The target is the HMA domain-containing protein from Gammaproteobacteria.

Target sequence: MAKVHLQLSGLTCGGCVNKVTQALMEVEGVESVEVSQTAADIEGSASLEDLIDAVEDAGYEAEKA

Starting antibody Fv, with its heavy chain (HC) and light chain (LC) each numbered sequentially: VH: EVQLVESGGGLVQPGGSLRLSCAASGYSITDYSMHWVRQAPGKGLEWVGYNSLYFDSTNYNEKFKGRFTISSDKSKNTAYLQMNSLRAEDTAVYYCSRLDENFSFDYWGQGTLVTVSS VL: DIQMTQSPSSLSASVGDRVTITCRASQAISKWLAWYQQKPGKAPKLLIYSASTLQTGVPSRFSGSGSGTDFTLTISSLQPEDFATYYCQEFFGFTATFGQGTKVEIK

The predicted pose of the binder on its target:
């Protein structure tokens, strides 16, 4: 089970945390997600590319820290 | 009913200071970030910055760095724009607006006019 | 930062005309683009969010399209009350940018 740490940008409210959390949880292979204004910690088998794409599709920036 | 009301505009000399208020009703300002947008006479909309009480964070258009400070008071459900070292080019109508989860400004105040003139 | 370029800067049209305004982002912003209408002396009013979703209470003659970098606002049959300036807007990272605006005049 791999851990991925992302840096995040664009979250300004609690609804933003919920959107990012839901987007990441929908990626195949994701087992758990924890999201703050500036970071996400993801556990599971999902690829880094898929995780970044999910965050960006939700309207936020992501990059590997 | 969501309402935003700006106040505190007026005439000020160059180099002066002014604090604008944005009183919110119909929702808690902890639920959405509060942004300031200005419009010089005959010009377009210019984003100034925001405060998020939820994250206790702020960000600014780099153009205003060091001169403008955005803050909020949860107990008064009010956001503030402190403007220092004012210049003639800061003359504008200043709006407050909240940003929703779709990255859109869904409610706006009526604006308050700031005139910087000798 | 993202630059937002609107065109045209102004236009004149007759009541009943189809009006199209475009907005281009300097980098991809997916569907996260909003359109606003502003009449003289008034605050901007949200028309369209998420590129194509009509805000509640906005007449169906307004529509939006686009994704990525190129976006369009269309007024299918221009009405006298549509005389206004229109702005596009994005919020990316922690900054917002508005287009320069398009003034629509009724001929």
């Amino acid at each position: 089970m791999a851990k991925v740490h992302l840096q995040l940008s664009g979250l300004t409210c609690g609804g933003c945390v919920n959107k990012v959390t839901q987007a990441l949880m929908e990626v195949e292979g994701v087992e758990s997600v924890e999201v703050s204004q500036t970071a996400a910690d993801i556990e599971g088998s999902a690829s880094l590319e898929d995780l970044i794409d999910a965050v960006e599709d939700a309207g936020y920036e992501a990059e590997k820290a | 009913e969501v309402q935003l009301v700006e106040s505190g505009g007026g005439l000020v000399q160059p180099g002066g200071s002014l604090r604008l208020s944005c009183a919110a009703s119909g929702y808690s300002i902890t639920d959405y970030s509060m942004h300031w947008v200005r419009q010089a006479p005959g010009k377009g909309l210019e984003w100034v910055g925001y405060n998020s009480l939820y994250f206790d964070s702020t960000n600014y258009n780099e153009k205003f760095k060091g001169r403008f400070t955005i803050s909020s008071d949860k107990s008064k459900n009010t956001a503030y724009l402190q403007m220092n070292s004012l210049r003639a080019e800061d003359t504008a109508v200043y709006y407050c607006s909240r940003l929703d989860e779709n990255f859109s400004f869904d409610y706006w105040g009526q604006g308050t006019l700031v005139t910087v003139s000798s | 930062d993202i630059q937002m370029t609107q065109s045209p800067s102004s236009l004149s049209a007759s009541v009943g005309d189809r009006v199209t305004i475009t907005c281009r982002a300097s980098q991809a912003i997916s569907k996260w683009l909003a359109w606003y209408q502003q009449k003289p002396g008034k605050a901007p009013k949200l028309l369209i969010y998420s590129a194509s979703t009509l805000q509640t209470g906005v007449p169906s003659r307004f529509s939006g399209s686009g994704s990525g970098t190129d976006f369009t606002l269309t007024i299918s049959s221009l009405q006298p009350e549509d005389f206004a300036t229109y702005y596009c807007q994005e919020f990316f990272g922690f900054t917002a940018t508005f287009g320069q605006g398009t003034k629509v005049e009724i001929k």

Every structure and binding outcome here is a computational prediction, and none comes from an experiment.

The first variant is HC Ser52Pro in CDR-H2. The starting design has no reliably modelled pose, so its residues have no assignable contacts. The mutation is predicted to be damaging, and the pose stays uncertain. Proline removes a hydroxyl and constrains the backbone, either of which might matter.

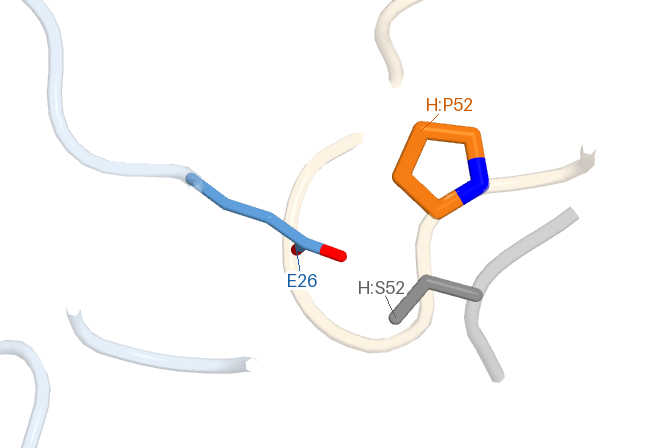
HC Ser52Pro near target Glu26, with the old binder laid onto the new pose, the old side chain gray, the new one orange and the target blue. Throughout, dashed lines are the polar contacts of just the one model drawn; a bond that most other predictions lack is treated as absent in the text.

HC Tyr54Arg with LC Gly93Ala/Phe94Tyr changes CDR-H2 and CDR-L3 of the starting design together. This variant is predicted to bind more weakly. No dependable pose emerges, and the effects of its mutations cannot be separated.

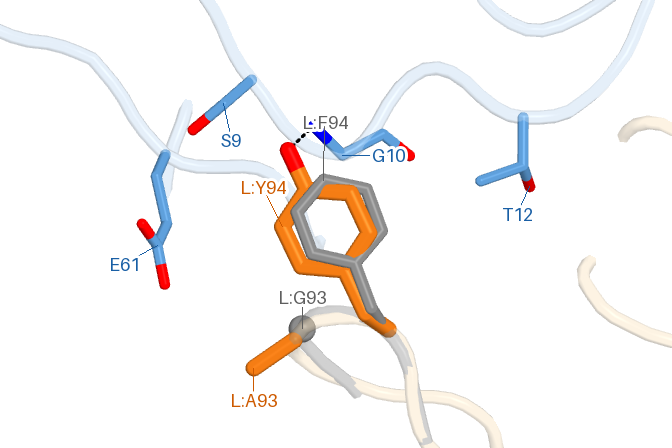
LC Gly93Ala/Phe94Tyr with target Ser9, Gly10, Thr12 and Glu61, the old binder overlaid on the new pose.

HC Tyr32Phe/Tyr54Arg with LC Phe94Leu alters aromatic residues in three loops. The combination is expected to reduce affinity relative to the start, with no trustworthy contacts to explain why.

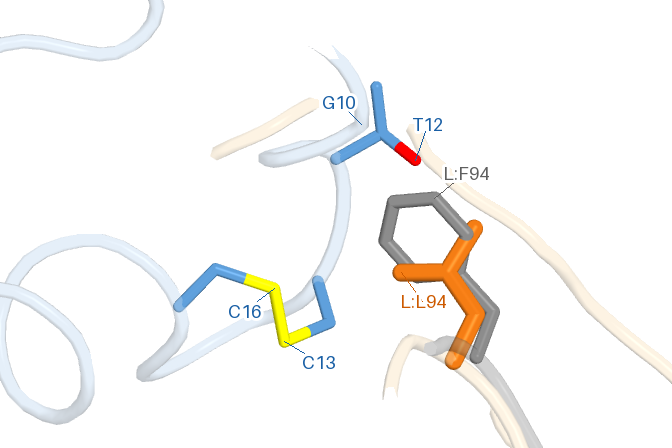
LC Phe94Leu with target Gly10, Thr12, Cys13 and Cys16, the old binder overlaid on the new pose.

LC Phe94Leu alone exchanges a ring for a smaller, branched side chain. It is predicted to be damaging. The pose remains unresolved, but leucine is evidently disfavored here even without the HC mutations.

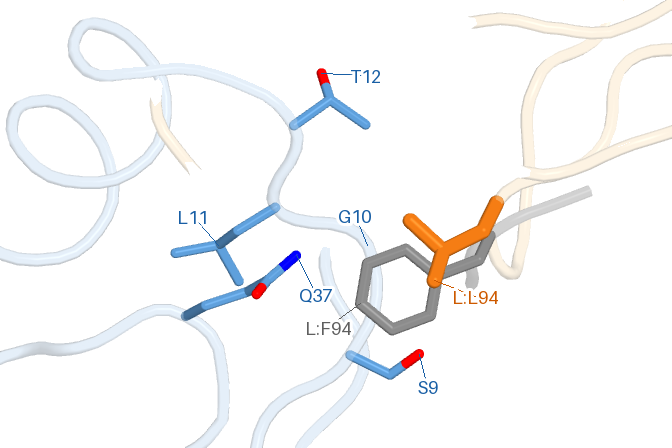
LC Phe94Leu beside target Ser9 through Thr12 and Gln37.

HC Tyr54His/Glu101Leu with LC Gly93His introduces two histidines and removes a negative charge from CDR-H3. Weaker binding is predicted, and the placement is too uncertain to suggest a cause.

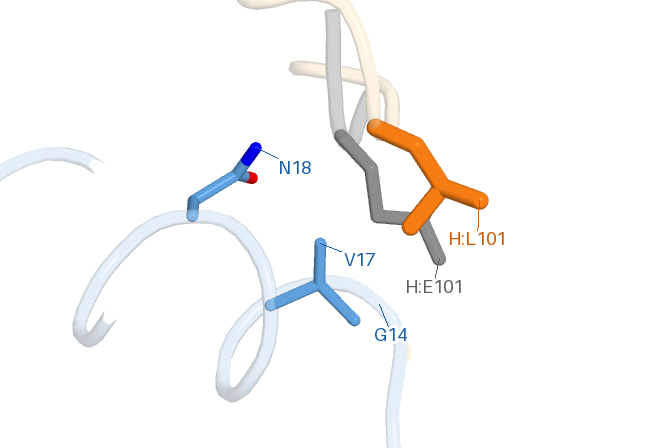
HC Glu101Leu with target Gly14, Val17 and Asn18, the old binder overlaid on the new pose.

HC Phe55Thr with LC Phe94Tyr replaces two phenylalanines with hydroxyl-bearing residues. The pair is expected to reduce affinity, again without a settled pose.

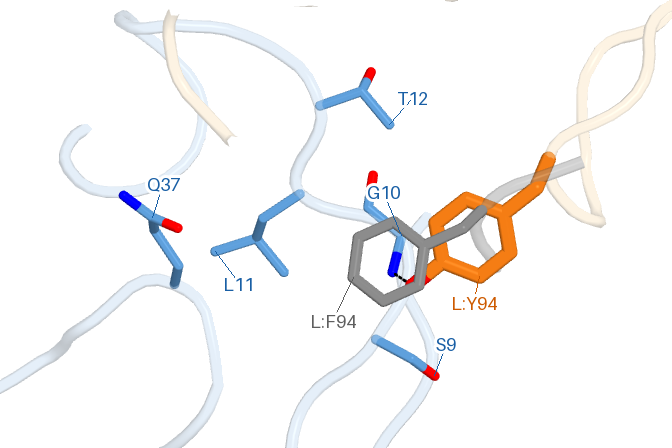
LC Phe94Tyr beside target Ser9 through Thr12 and Gln37.

HC Phe55Tyr with LC Trp32Val adds a hydroxyl in CDR-H2 and removes a large ring from CDR-L1. This is predicted to be damaging, so the starting design remains the best so far. Lost aromatic surface could contribute, though no reliable structure supports that reading.

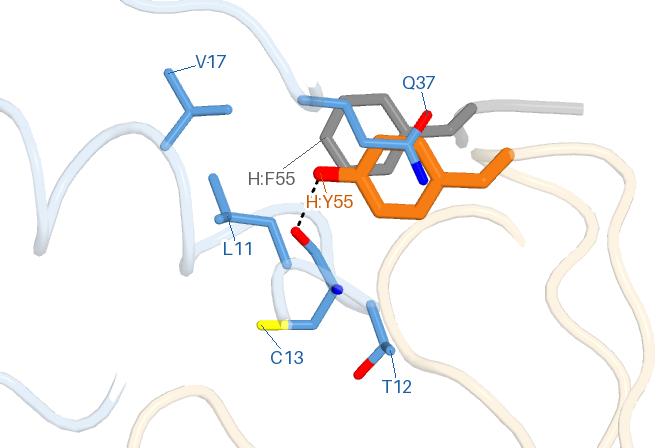
HC Phe55Tyr among target Leu11, Thr12, Cys13, Val17 and Gln37.

LC Phe92Arg puts a positive charge in CDR-L3, replacing a ring whose contacts are unknown. The variant is predicted to bind more tightly and becomes the best design so far. A well-defined pose now appears, in which LC Arg92 rests against target Gly59 and hydrogen-bonds to the backbone of target Tyr60. A long hydrogen-bond donor probably suits this site, near several acidic residues, better than phenylalanine does.

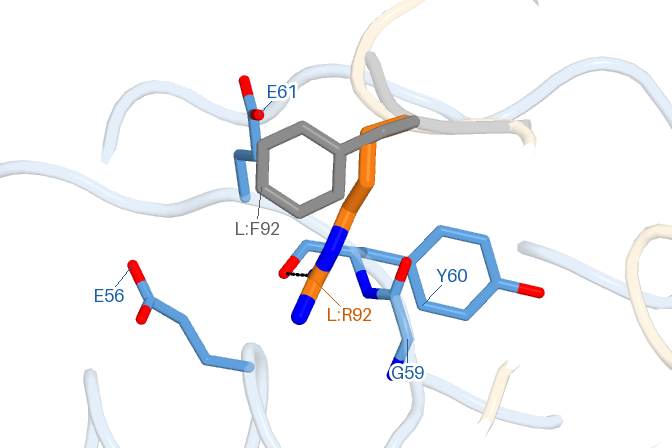
LC Phe92Arg with target Glu56, Gly59, Tyr60 and Glu61.

LC Gly93Arg changes the neighboring glycine, which shares a backbone-to-backbone hydrogen bond with target Gly10. The mutation is expected to reduce affinity and is dropped. The pose becomes uncertain again, suggesting that this close approach needs glycine's small size or flexibility.

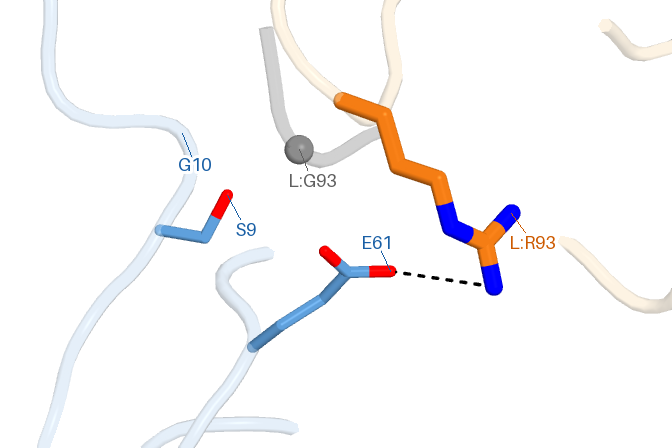
LC Gly93Arg with target Ser9, Gly10 and Glu61.

LC Ser30Arg lengthens a CDR-L1 residue that only grazes target Glu56 and Asp57. It is predicted to be advantageous and is carried forward. The arginine forms salt bridges with target Asp53 and Asp57 and lies against Glu56 and Asp57. Meanwhile, LC Arg92 gives up its packing on target Gly59 and gains a salt bridge to Glu56. The likely benefit is a positive charge with enough reach to engage this acidic helix.

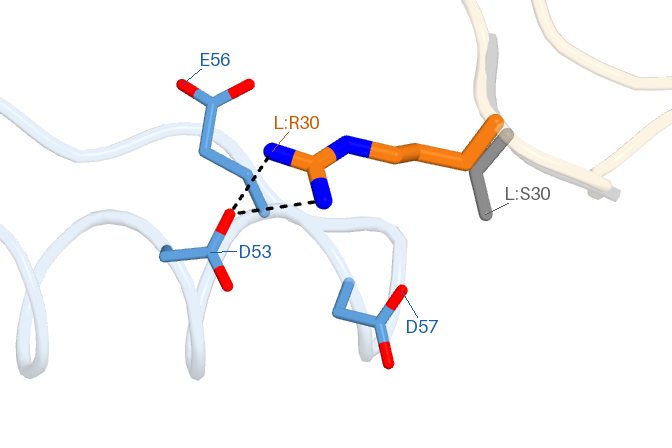
LC Ser30Arg with target Asp53, Glu56 and Asp57.

HC Phe103Tyr adds a hydroxyl to a CDR-H3 ring that sits against target Gly59 and Tyr60. The variant is predicted to bind far more weakly. It has no clear pose, perhaps because the hydroxyl finds neither room nor a hydrogen-bond partner.

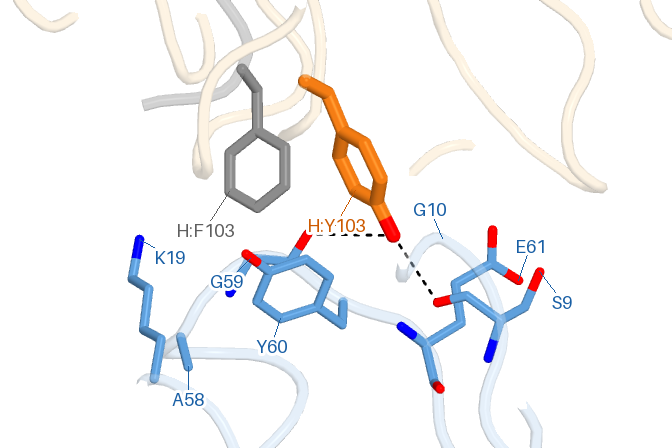
HC Phe103Tyr with target residues including Ala58, Gly59, Tyr60 and Glu61.

LC Arg92Gln/Phe94Arg moves the positive charge along CDR-L3. In the best design so far, LC Arg92 forms a salt bridge with target Glu56 and touches Glu61, while LC Phe94 covers target Ser9 through Thr12. The change is predicted to be severely damaging, and the defined pose disappears. Losing the salt bridge, placing a charge against that uncharged stretch, or both could be responsible.

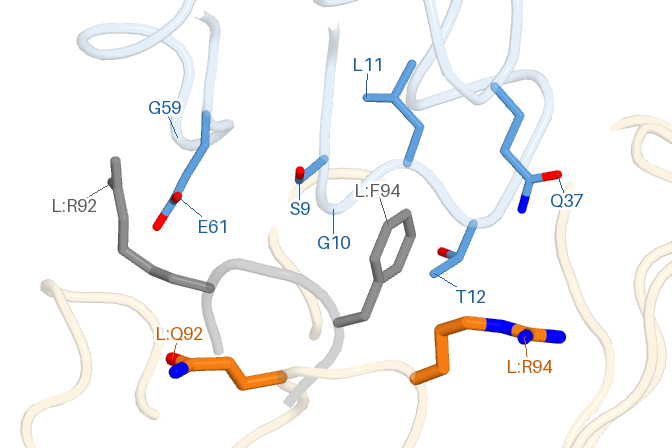
LC Arg92Gln/Phe94Arg with target Ser9 through Thr12, Gln37, Gly59 and Glu61.

HC Ser33His replaces a CDR-H1 serine that hydrogen-bonds to target Thr12. It is expected to reduce affinity sharply. The binder can no longer be placed reliably, plausibly because an imidazole crowds a space suited to a small hydroxyl.

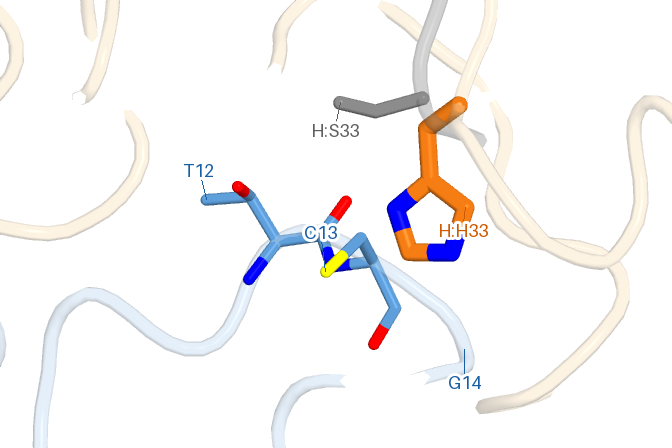
HC Ser33His with target Thr12, Cys13 and Gly14.

HC Phe103Thr with LC Phe94Asn removes the rings that contact target Gly59 and Tyr60 and target Ser9 through Thr12, respectively. This variant is predicted to bind more weakly and is set aside. LC Asn94 hydrogen-bonds to the backbone of target Gly10, but HC Thr103 scarcely reaches target Gly59. LC Arg30 adds a salt bridge to target Glu56, the LC Gly93 backbone bonds to target Glu61, and LC Trp32 shifts its hydrogen bond from the backbone of target Asp57 to that of Glu56. These gains apparently do not repay the lost packing.

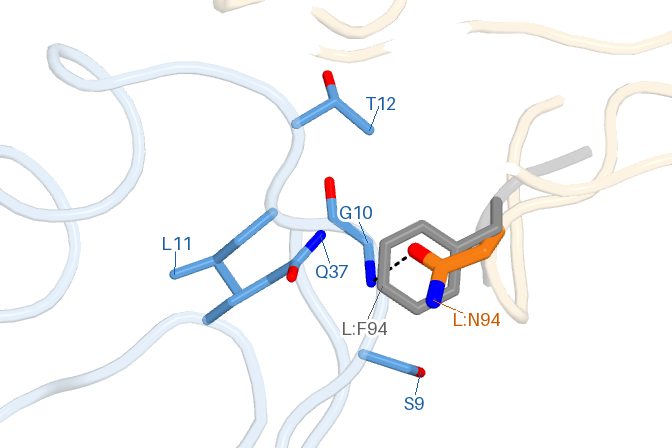
LC Phe94Asn beside target Ser9 through Thr12 and Gln37.

HC Phe103Asn with LC Phe94Asn replaces the same two rings, on the same target patches, with amides. The pair is expected to enhance affinity, and both mutations are kept. HC Asn103 hydrogen-bonds to the target backbone at Gly59, as LC Asn94 does at Gly10. Elsewhere, HC Asp31 gains a backbone bond with target Gly14, HC Ser52 meets target Thr12, and LC Arg30 pairs with target Glu56. HC Tyr54 and Phe55 leave target Cys13, and LC Trp32 loses its bond to target Asp57. Only HC position 103 differs from the preceding variant, so asparagine's edge over threonine is isolated, and probably comes from reaching the target backbone. Whether LC Asn94 helps by itself is untested.

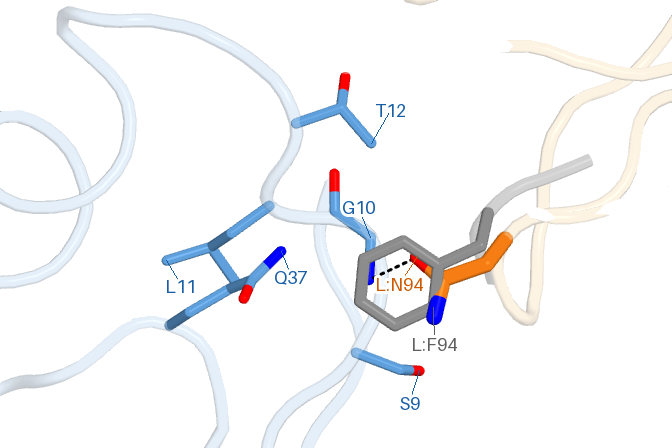
LC Phe94Asn with target Ser9, Gly10, Leu11, Thr12 and Gln37.

LC Arg92Ile substitutes a hydrophobic residue for an arginine that now forms salt bridges with target Glu56 and Glu61. It is predicted to be damaging, so arginine stays. Isoleucine still touches target Glu61, but the salt bridges vanish, as does the bond from the LC Gly93 backbone to that glutamate. Packing alone seems insufficient here, consistent with arginine's earlier advantage over phenylalanine.

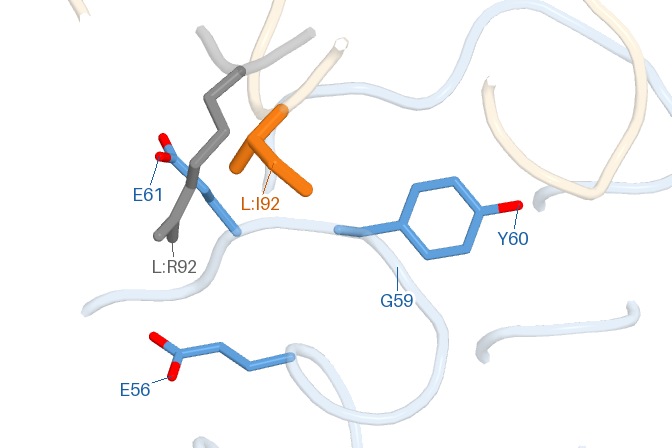
LC Arg92Ile with target Glu56, Gly59, Tyr60 and Glu61.

HC Ser28Thr/Leu53Ala with LC Ile29Leu changes loop residues that have no persistent contact with the target. The variant is predicted to bind more tightly, and all three mutations are retained. The new residues make no steady contact either, but HC Thr30 gains a backbone-to-backbone hydrogen bond with target Gly14, and HC Tyr54 returns to target Cys13. An indirect adjustment of the loops is plausible, though no single mutation can take the credit.

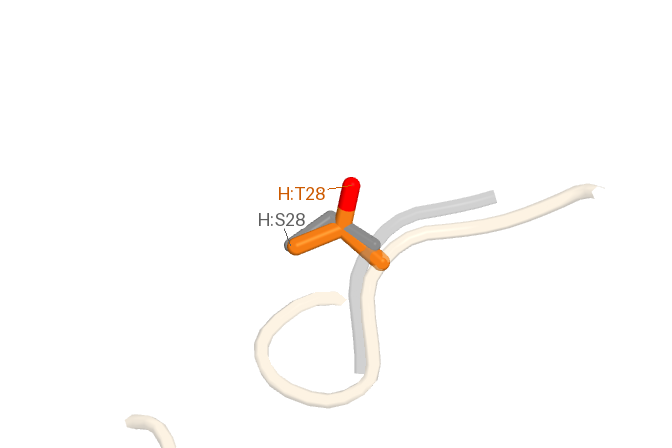
HC Ser28Thr, with no target residue near enough to be drawn.

The best design overall carries HC Ser28Thr/Leu53Ala/Phe103Asn and LC Ile29Leu/Ser30Arg/Phe92Arg/Phe94Asn. It is predicted to bind far more tightly than the start, through a confidently modelled interface.

Final sequence: VH: EVQLVESGGGLVQPGGSLRLSCAASGYTITDYSMHWVRQAPGKGLEWVGYNSAYFDSTNYNEKFKGRFTISSDKSKNTAYLQMNSLRAEDTAVYYCSRLDENNSFDYWGQGTLVTVSS VL: DIQMTQSPSSLSASVGDRVTITCRASQALRKWLAWYQQKPGKAPKLLIYSASTLQTGVPSRFSGSGSGTDFTLTISSLQPEDFATYYCQEFRGNTATFGQGTKVEIK

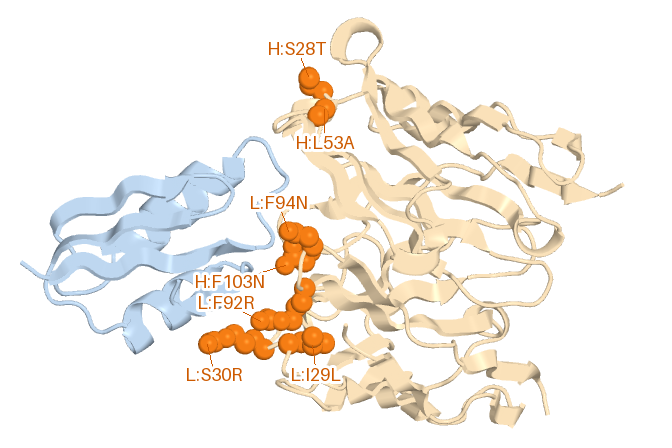
The whole final complex, with the target pale blue, the binder pale orange and side chains that differ from the start as orange spheres.

The predictions favor long, positive side chains facing the target's acidic surface: LC Arg30 for Asp53, Glu56 and Asp57, and LC Arg92 for Glu56 and Glu61. Beside them, LC Trp32 lies against target Ala58 and Gly59. For the target backbone at Gly59 and Gly10, they favor asparagines together at HC 103 and LC 94, with glycine retained at LC 93.

At the target loop from Leu11 to Gly14, the favored design uses small hydroxyls surrounded by aromatic rings. HC Ser33 and Ser52 hydrogen-bond to target Thr12, the HC Thr30 and Asp31 backbones meet target Gly14, and HC Tyr50, Tyr54 and Phe55 and LC Phe91 supply packing, although none of these rings is tested alone.

The predictions argue most strongly against histidine at HC 33, tyrosine at HC 103 and moving the arginine from LC 92 to LC 94. They also disfavor arginine at LC 93, a hydrophobic residue at LC 92, threonine in place of asparagine at HC 103 and, in the starting design, proline at HC 52 or leucine at LC 94. Positive charge appears to help where it reaches a target carboxylate, while close approaches to the target's loops seem to call for compact side chains.